Designing a minibinder against a response regulator receiver domain

The starting design is a helical minibinder of 94 residues, set against a response regulator receiver domain protein from Bacteroides pyogenes.

Target: MKKKILLIDDKPAIGKVVSVYLEDKYDLIYLENPLTAIEWLKQGNRPDLIILDLYMPHMPGKAFLKYLKESEPLASVPVVVLSSEEDATERIRLLEEGIADYILKPFDPLELKTRIKKVIE

Starting design: NSSGKYTDEEIARKLREIVEKYGFEDNPDLMEYLKFIESHFLNGLVNLKVLDILTSDDFYDELRKVLPATEKTEEFVKEFRELLEEVKRGMEAQ

Here is the predicted structure of the unmutated complex.
Amino acid sequence: MKKKILLIDDKPAIGKVVSVYLEDKYDLIYLENPLTAIEWLKQGNRPDLIILDLYMPHMPGKAFLKYLKESEPLASVPVVVLSSEEDATERIRLLEEGIADYILKPFDPLELKTRIKKVIE
Amino acid sequence: NSSGKYTDEEIARKLREIVEKYGFEDNPDLMEYLKFIESHFLNGLVNLKVLDILTSDDFYDELRKVLPATEKTEEFVKEFRELLEEVKRGMEAQ
Repeated sequence: MKKKILLIDDKPAIGKVVSVYLEDKYDLIYLENPLTAIEWLKQGNRPDLIILDLYMPHMPGKAFLKYLKESEPLASVPVVVLSSEEDATERIRLLEEGIADYILKPFDPLELKTRIKKVIE
Repeated sequence: NSSGKYTDEEIARKLREIVEKYGFEDNPDLMEYLKFIESHFLNGLVNLKVLDILTSDDFYDELRKVLPATEKTEEFVKEFRELLEEVKRGMEAQ
């Protein structure tokens, strides 16, 4: 079975386009709302990787990261963060806190695919 | 991977020109969509599946949500969508 990726991003068209580039290798689940993503995870669904947009209107991405780290089976799921923040201080802090990668928006889908491969394989 | 009338570079430039024509270049959410789309054209990543998404009613409903509810927005949406539909038709004819 294909590895499962959960993408959390508030712009559905970006999620759909990312899905076009990942679908040959991965089973991509897109959820627009981080609260819906929490419900999906609480139902016992387990992705092999989470791609998380850090700045979303319903819930800060940092709060979602805290939820994952405090939820024991989910704490081991690698997280790739997408952010428009160029400040290296935030990137370094998140990497030290244990995220698997930090990708600056706007991103190239082929670069994203390469970085996912390095994390998930 | 453009086909038909325009190169990928020309399409990216035309999309940005439309955004600028309507004065939306100061809107950060719209510019995120534009830069994402431009990057796909400039790297030869646009195919018919991507064009189906970028010409869909759902996509233009997304754009309307980040823009003012005005006739100016409807004119922008029409022009932006028409360019991408022309690109899609050119690619389908291949």

Binder helix 2 runs from target K11, where D29 and E32 form salt bridges, across target I14, V17 and F107, which F36 covers. In the following loop, the backbone of binder L45 hydrogen-bonds to target Y21. Binder helices 3 and 4 lie along the target helix spanning P12 to E23.

All structures and outcomes here are computed predictions rather than measurements. Each design edits the parent sequence, meaning the best one so far.

Design 1. Swap in E32N, L45V, K49T and E62L, and predicted binding ends up far weaker. In the parent, binder E32 pairs with target K11 and K105, K49 pairs with target E23, and E62 hydrogen-bonds to the backbone of target A13. The replacements are uncharged, and leucine's side chain cannot hydrogen-bond. These losses may add up, but the variant has no reliable placement from which to read new contacts.

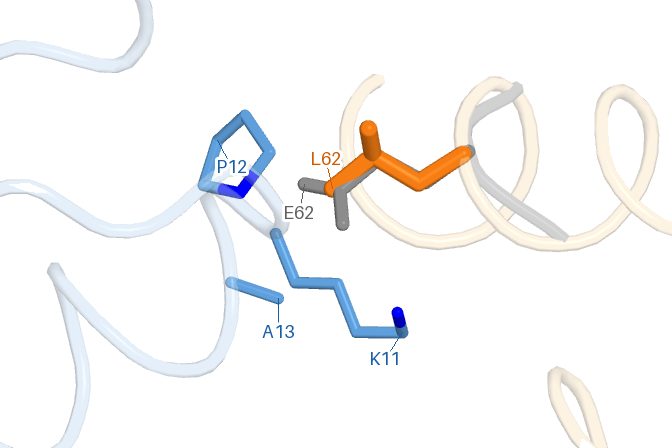
E62L near target K11, P12 and A13, overlaid on the parent pose, with the old side chain gray, the new one orange and target residues blue. In every panel, a dashed line is a polar contact in that particular model; the text counts only contacts that most of the models share.

Design 2. After D29E, L45K, D58E and F59Y, the binder is predicted to bind more loosely. Both lengthened acids lose their salt bridges: E29 leaves target K11, and E58 only grazes target K16. This suggests that reach matters as well as charge. Binder K45 keeps target L110 but gives up P109 and Y21, hydrogen bond included, while Y59 still rests on target A13.

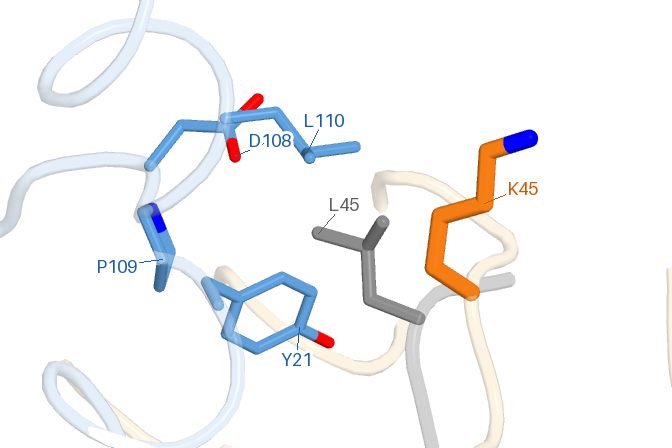
L45K with target Y21, D108, P109 and L110.

Design 3. There is reason to expect that E32G, N43Q, D58E and E62Q make binding much weaker. Glycine removes the binder acid that pairs with target K11 and K105, and it tends to destabilize helices. The other edits alter side chains near target D108, K16 and A13. The complex is too uncertain to apportion the loss.

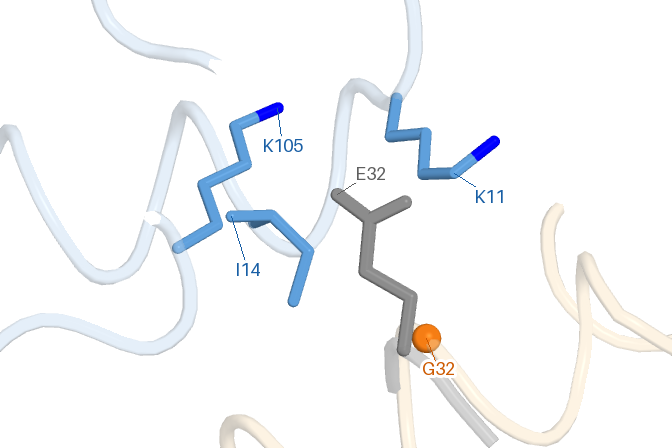
E32G with target K11, I14 and K105.

Design 4. Against the parent sequence, E32R, K49Q, I53T and E62D are predicted to leave a far poorer binder. Arginine puts a positive charge where two target lysines meet the binder, and threonine shrinks the nonpolar side chain covering target A13, K16 and V17. No dependable pose emerges. Every replacement of E32 has accompanied a large drop, though always with an edit at binder E62 as well.

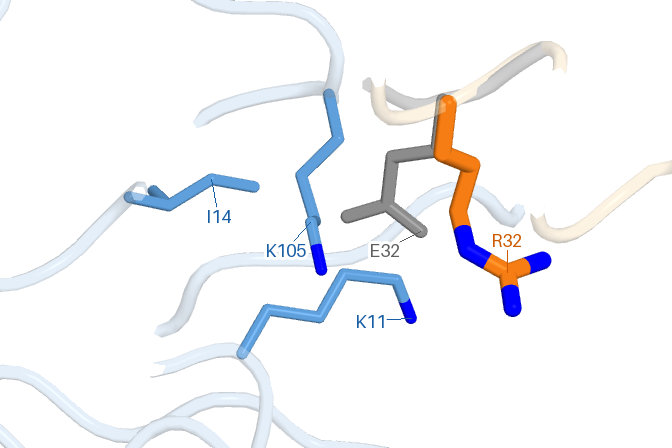
E32R overlaid on the parent pose, beside target K11, I14 and K105.

Design 5. Given D26G, K35E, G44H and K49R, the variant is expected to surpass the parent in binding. Binder R49 keeps lysine's contact with target V20 and its salt bridge to E23, E35 still touches target P106, and positions 26 and 44 make no lasting contact. Binder F36 gains target P109, while L45 loses it and E32 loses target I14. These small shifts do not explain the gain. All four edits carry forward as the new parent.

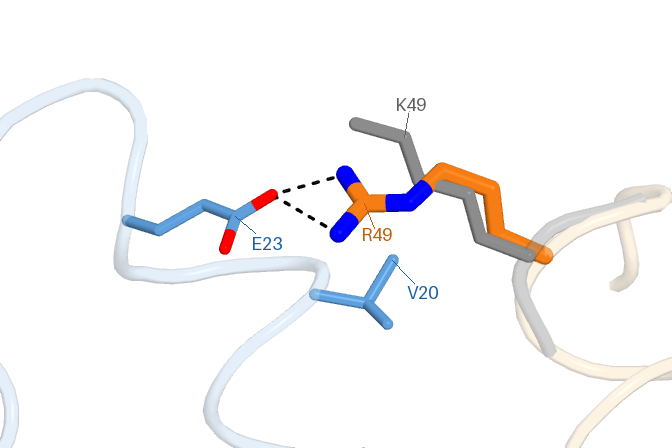
K49R with target V20 and E23.

Design 6. The edits are D29V, Y33L, E35H and R49L. Predicted affinity: much worse. In the parent, binder D29 and Y33 both hold target K11, and R49 pairs with target E23. Valine and leucine cannot form salt bridges, and the ring beside K11 disappears too. These are plausible causes, but the model cannot place the variant with confidence.

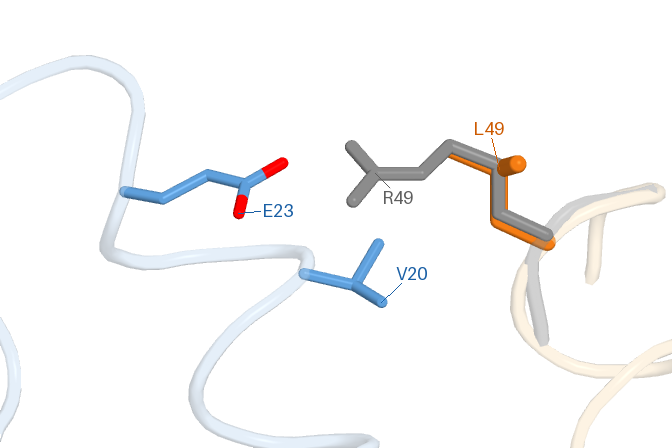
R49L overlaid on the parent pose, beside target V20 and E23.

Design 7. Swap in D29G and S39D, and the modelled binder ends up far weaker. Glycine removes a salt bridge to target K11. Binder S39 only brushes target F107, and an aspartate there could be repelled by neighboring target D108. With the pose unresolved, either edit could be responsible.

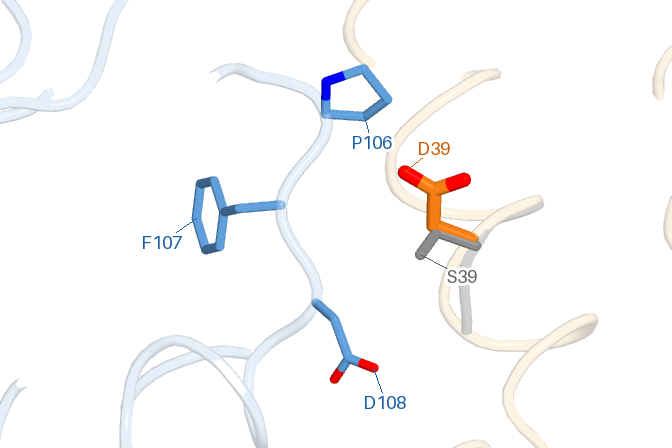
S39D overlaid on the parent pose, beside target P106, F107 and D108.

Design 8. After N43W, the binder is expected to bind about as before. Asparagine merely skims target D108, whereas the large indole lies against both F107 and D108. Binder S39 gains target P106, but E32, E35 and F36 lose packing against target K105, P106 and P109, respectively. The gains and losses may cancel, and the edit is not kept.

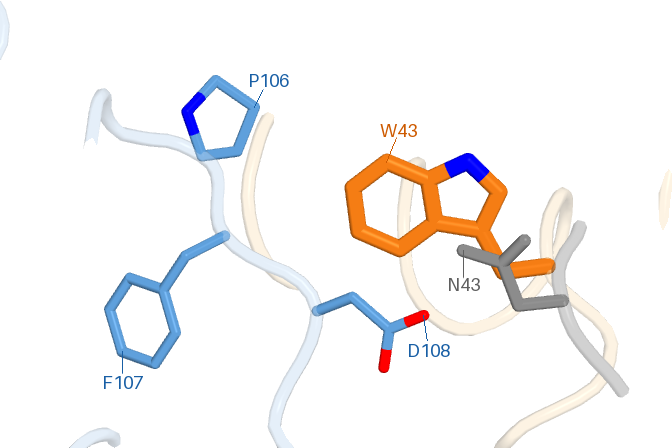
N43W with target P106, F107 and D108.

Design 9. There is reason to expect that E35P, F36L, L45K and F59A make binding much weaker. The smaller L36 keeps target I14, F107 and P109 but no longer reaches V17. Binder K45 and A59 lose steady contact altogether. P35 still touches target P106, though proline may distort helix 2. Binder H40 trades its packing for a hydrogen bond to target Y21, and H44 picks up Y21 and D108. These additions apparently cannot make up for the lost nonpolar contact.

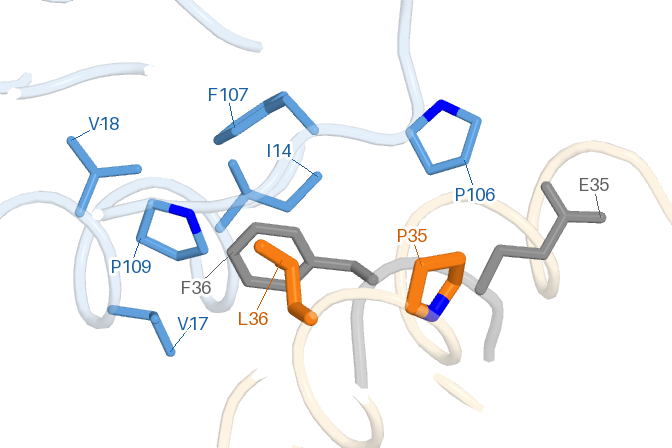
F36L and E35P with target I14, V17, V18, P106, F107 and P109.

Design 10. Against the parent sequence, F36K and N47L are predicted to leave a far poorer binder. Binder F36 fills a hydrophobic patch made of target I14, V17, F107 and P109, where burying a charge should be costly. Binder N47 lies only at the fringe of target V20 and Y21. F36K is therefore the likelier cause, although it is not tested alone and the pose is uncertain.

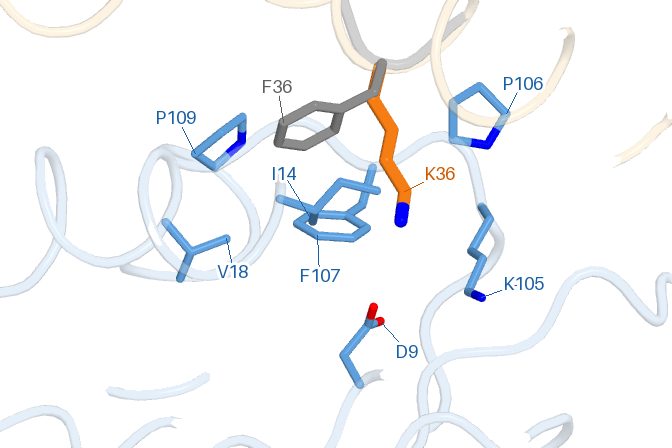
F36K overlaid on the parent pose, among target D9, I14, V18, K105, P106, F107 and P109.

Design 11. Given Y33E and N43H, the variant is expected to fall far short of the parent in binding. Binder Y33 lies against target K11. Glutamate might seem a good partner for lysine, but it removes the ring and crowds another acid beside binder D29 and E32. Since position 43 tolerates tryptophan, suspicion falls mainly on Y33E, with no trustworthy pose to confirm it.

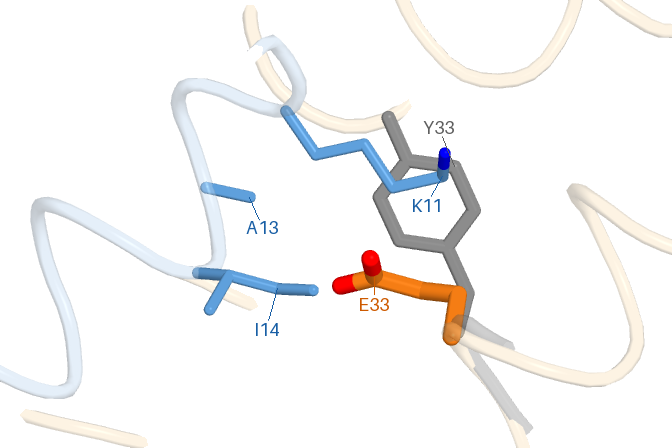
Y33E overlaid on the parent pose, beside target K11, A13 and I14.

Design 12. The edits are L45E and R49E. Predicted affinity: roughly maintained. Binder E45 now sits near target D108 and E49 near target E23, so like charges meet twice and a salt bridge is lost. Yet the backbone hydrogen bond to target Y21 survives, as does packing against target L110 and V20. Those contacts may matter more here than charge does. The parent stays.

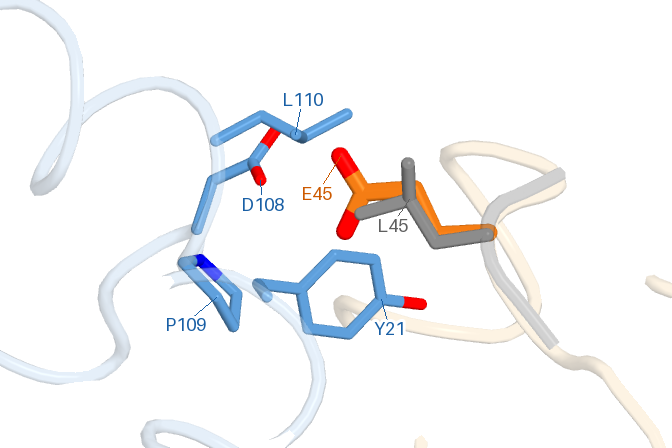
L45E with target Y21, D108, P109 and L110.

Design 13. Swap in S39T, and the binder is predicted to end up stronger. Where serine just brushes target F107, threonine rests against D108, and binder E32 regains target I14. The added methyl group probably fills a little space without bringing a charge to the target's aspartate. This lone edit earns the credit and joins the parent sequence.

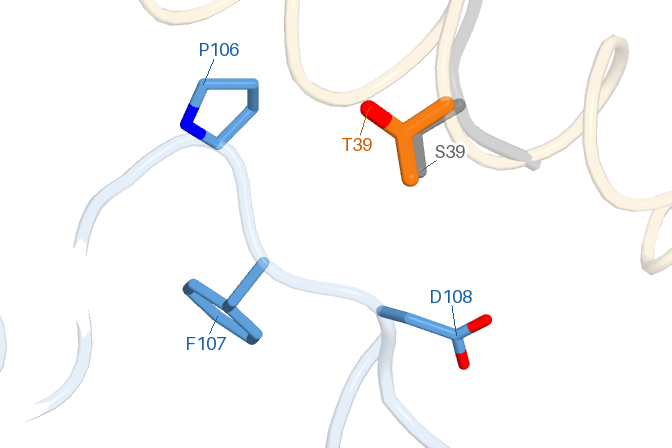
S39T with target P106, F107 and D108.

Design 14. After Y33F, F36Y, L45V and E62Y, the binder is predicted to bind far more loosely. The aromatic edits look mild, but one removes a hydroxyl near target K11 and another brings a hydroxyl to the hydrophobic patch. Valine shortens the side chain beside target L110, and Y62 replaces the acid bonded to the backbone of target A13. Without a settled pose, these effects cannot be separated.

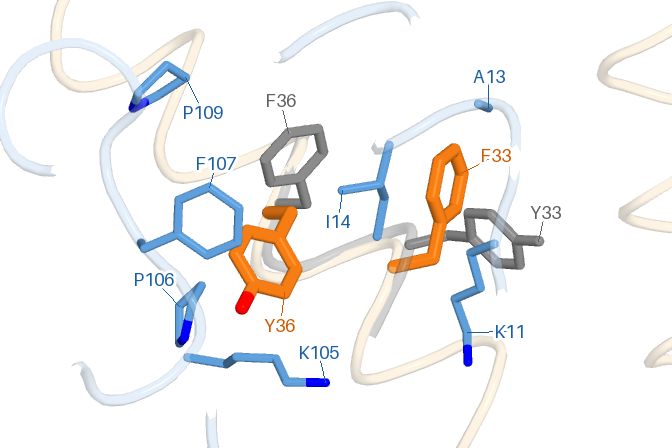
F36Y and Y33F overlaid on the parent pose, with target K11, A13, I14, K105, P106, F107 and P109.

Design 15. There is reason to expect that E35A and H40L make binding stronger. Binder A35 still touches target P106, and alanine favors a helix. L40 keeps histidine's contacts with target V17 and P109 and gives up Y21. Binder L45 now lies against both Y21 and P109, while E32 loses target I14. Leucine plausibly suits this nonpolar surface better than histidine, though neither edit is isolated. Both carry forward.

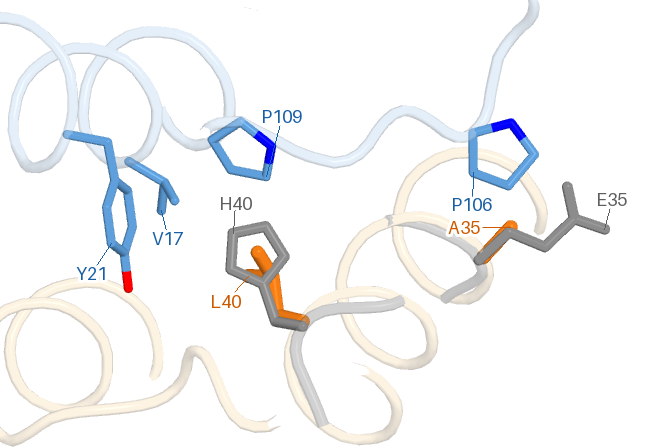
H40L and E35A with target V17, Y21, P106 and P109.

Design 16. Against the parent sequence, L45R and V46A are predicted to leave binding essentially unchanged. Binder R45 keeps target L110 and Y21, including the backbone hydrogen bond, and exchanges P109 for a salt bridge to D108. Binder A46 loses valine's faint contact with Y21, and V50 also loses that ring. The new charge pair may simply offset the lost packing, and the parent stands.

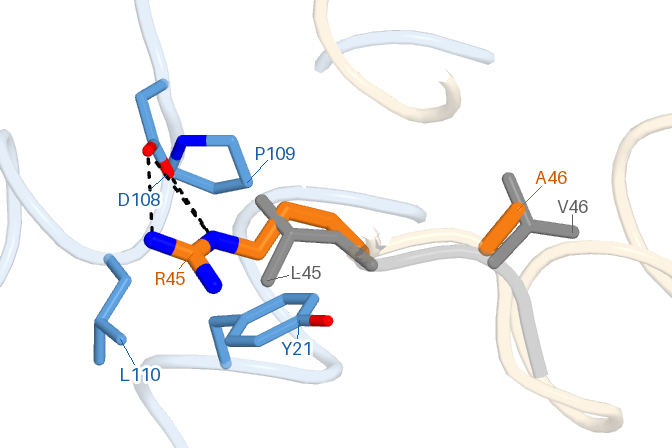
L45R and V46A with target Y21, D108, P109 and L110.

The best sequence overall is design 15, which carries D26G, K35A, S39T, H40L, G44H and K49R. It is predicted to bind far better than the starting design, with a confidently modelled interface.

Final design: NSSGKYTDEEIARKLREIVEKYGFEGNPDLMEYLAFIETLFLNHLVNLRVLDILTSDDFYDELRKVLPATEKTEEFVKEFRELLEEVKRGMEAQ

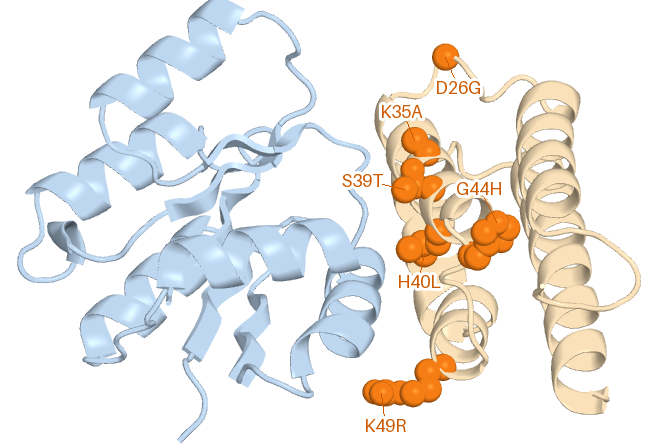
The whole final complex, with the target pale blue, the binder pale orange and side chains that differ from the start as orange spheres.

The predictions favor a nonpolar center: binder F36 and L40 over the patch formed by target I14, V17, F107 and P109, with V50, I53 and F59 along the target helix from A13 to Y21. Small side chains suit the adjoining edge, with binder A35 at target P106 and T39 at D108, to which N43 also hydrogen-bonds.

Around this center, they favor binder D29, E32 and Y33 at target K11, with E32 also reaching K105, and the acids D58 and E62 at target K16 and the A13 backbone. Binder positions 45 and 49 are more permissive. Leucine and arginine serve there, but other charges are tolerated in the designs that keep the backbone hydrogen bond from 45 to target Y21. Both designs with lysine at 45 lose that bond.

The predictions argue against removing the acids facing the target's lysines, replacing F36 or Y33, and putting aspartate at 39 or proline in helix 2. These warnings rest on edits made in groups, so each is less certain than the predicted benefit of threonine at 39.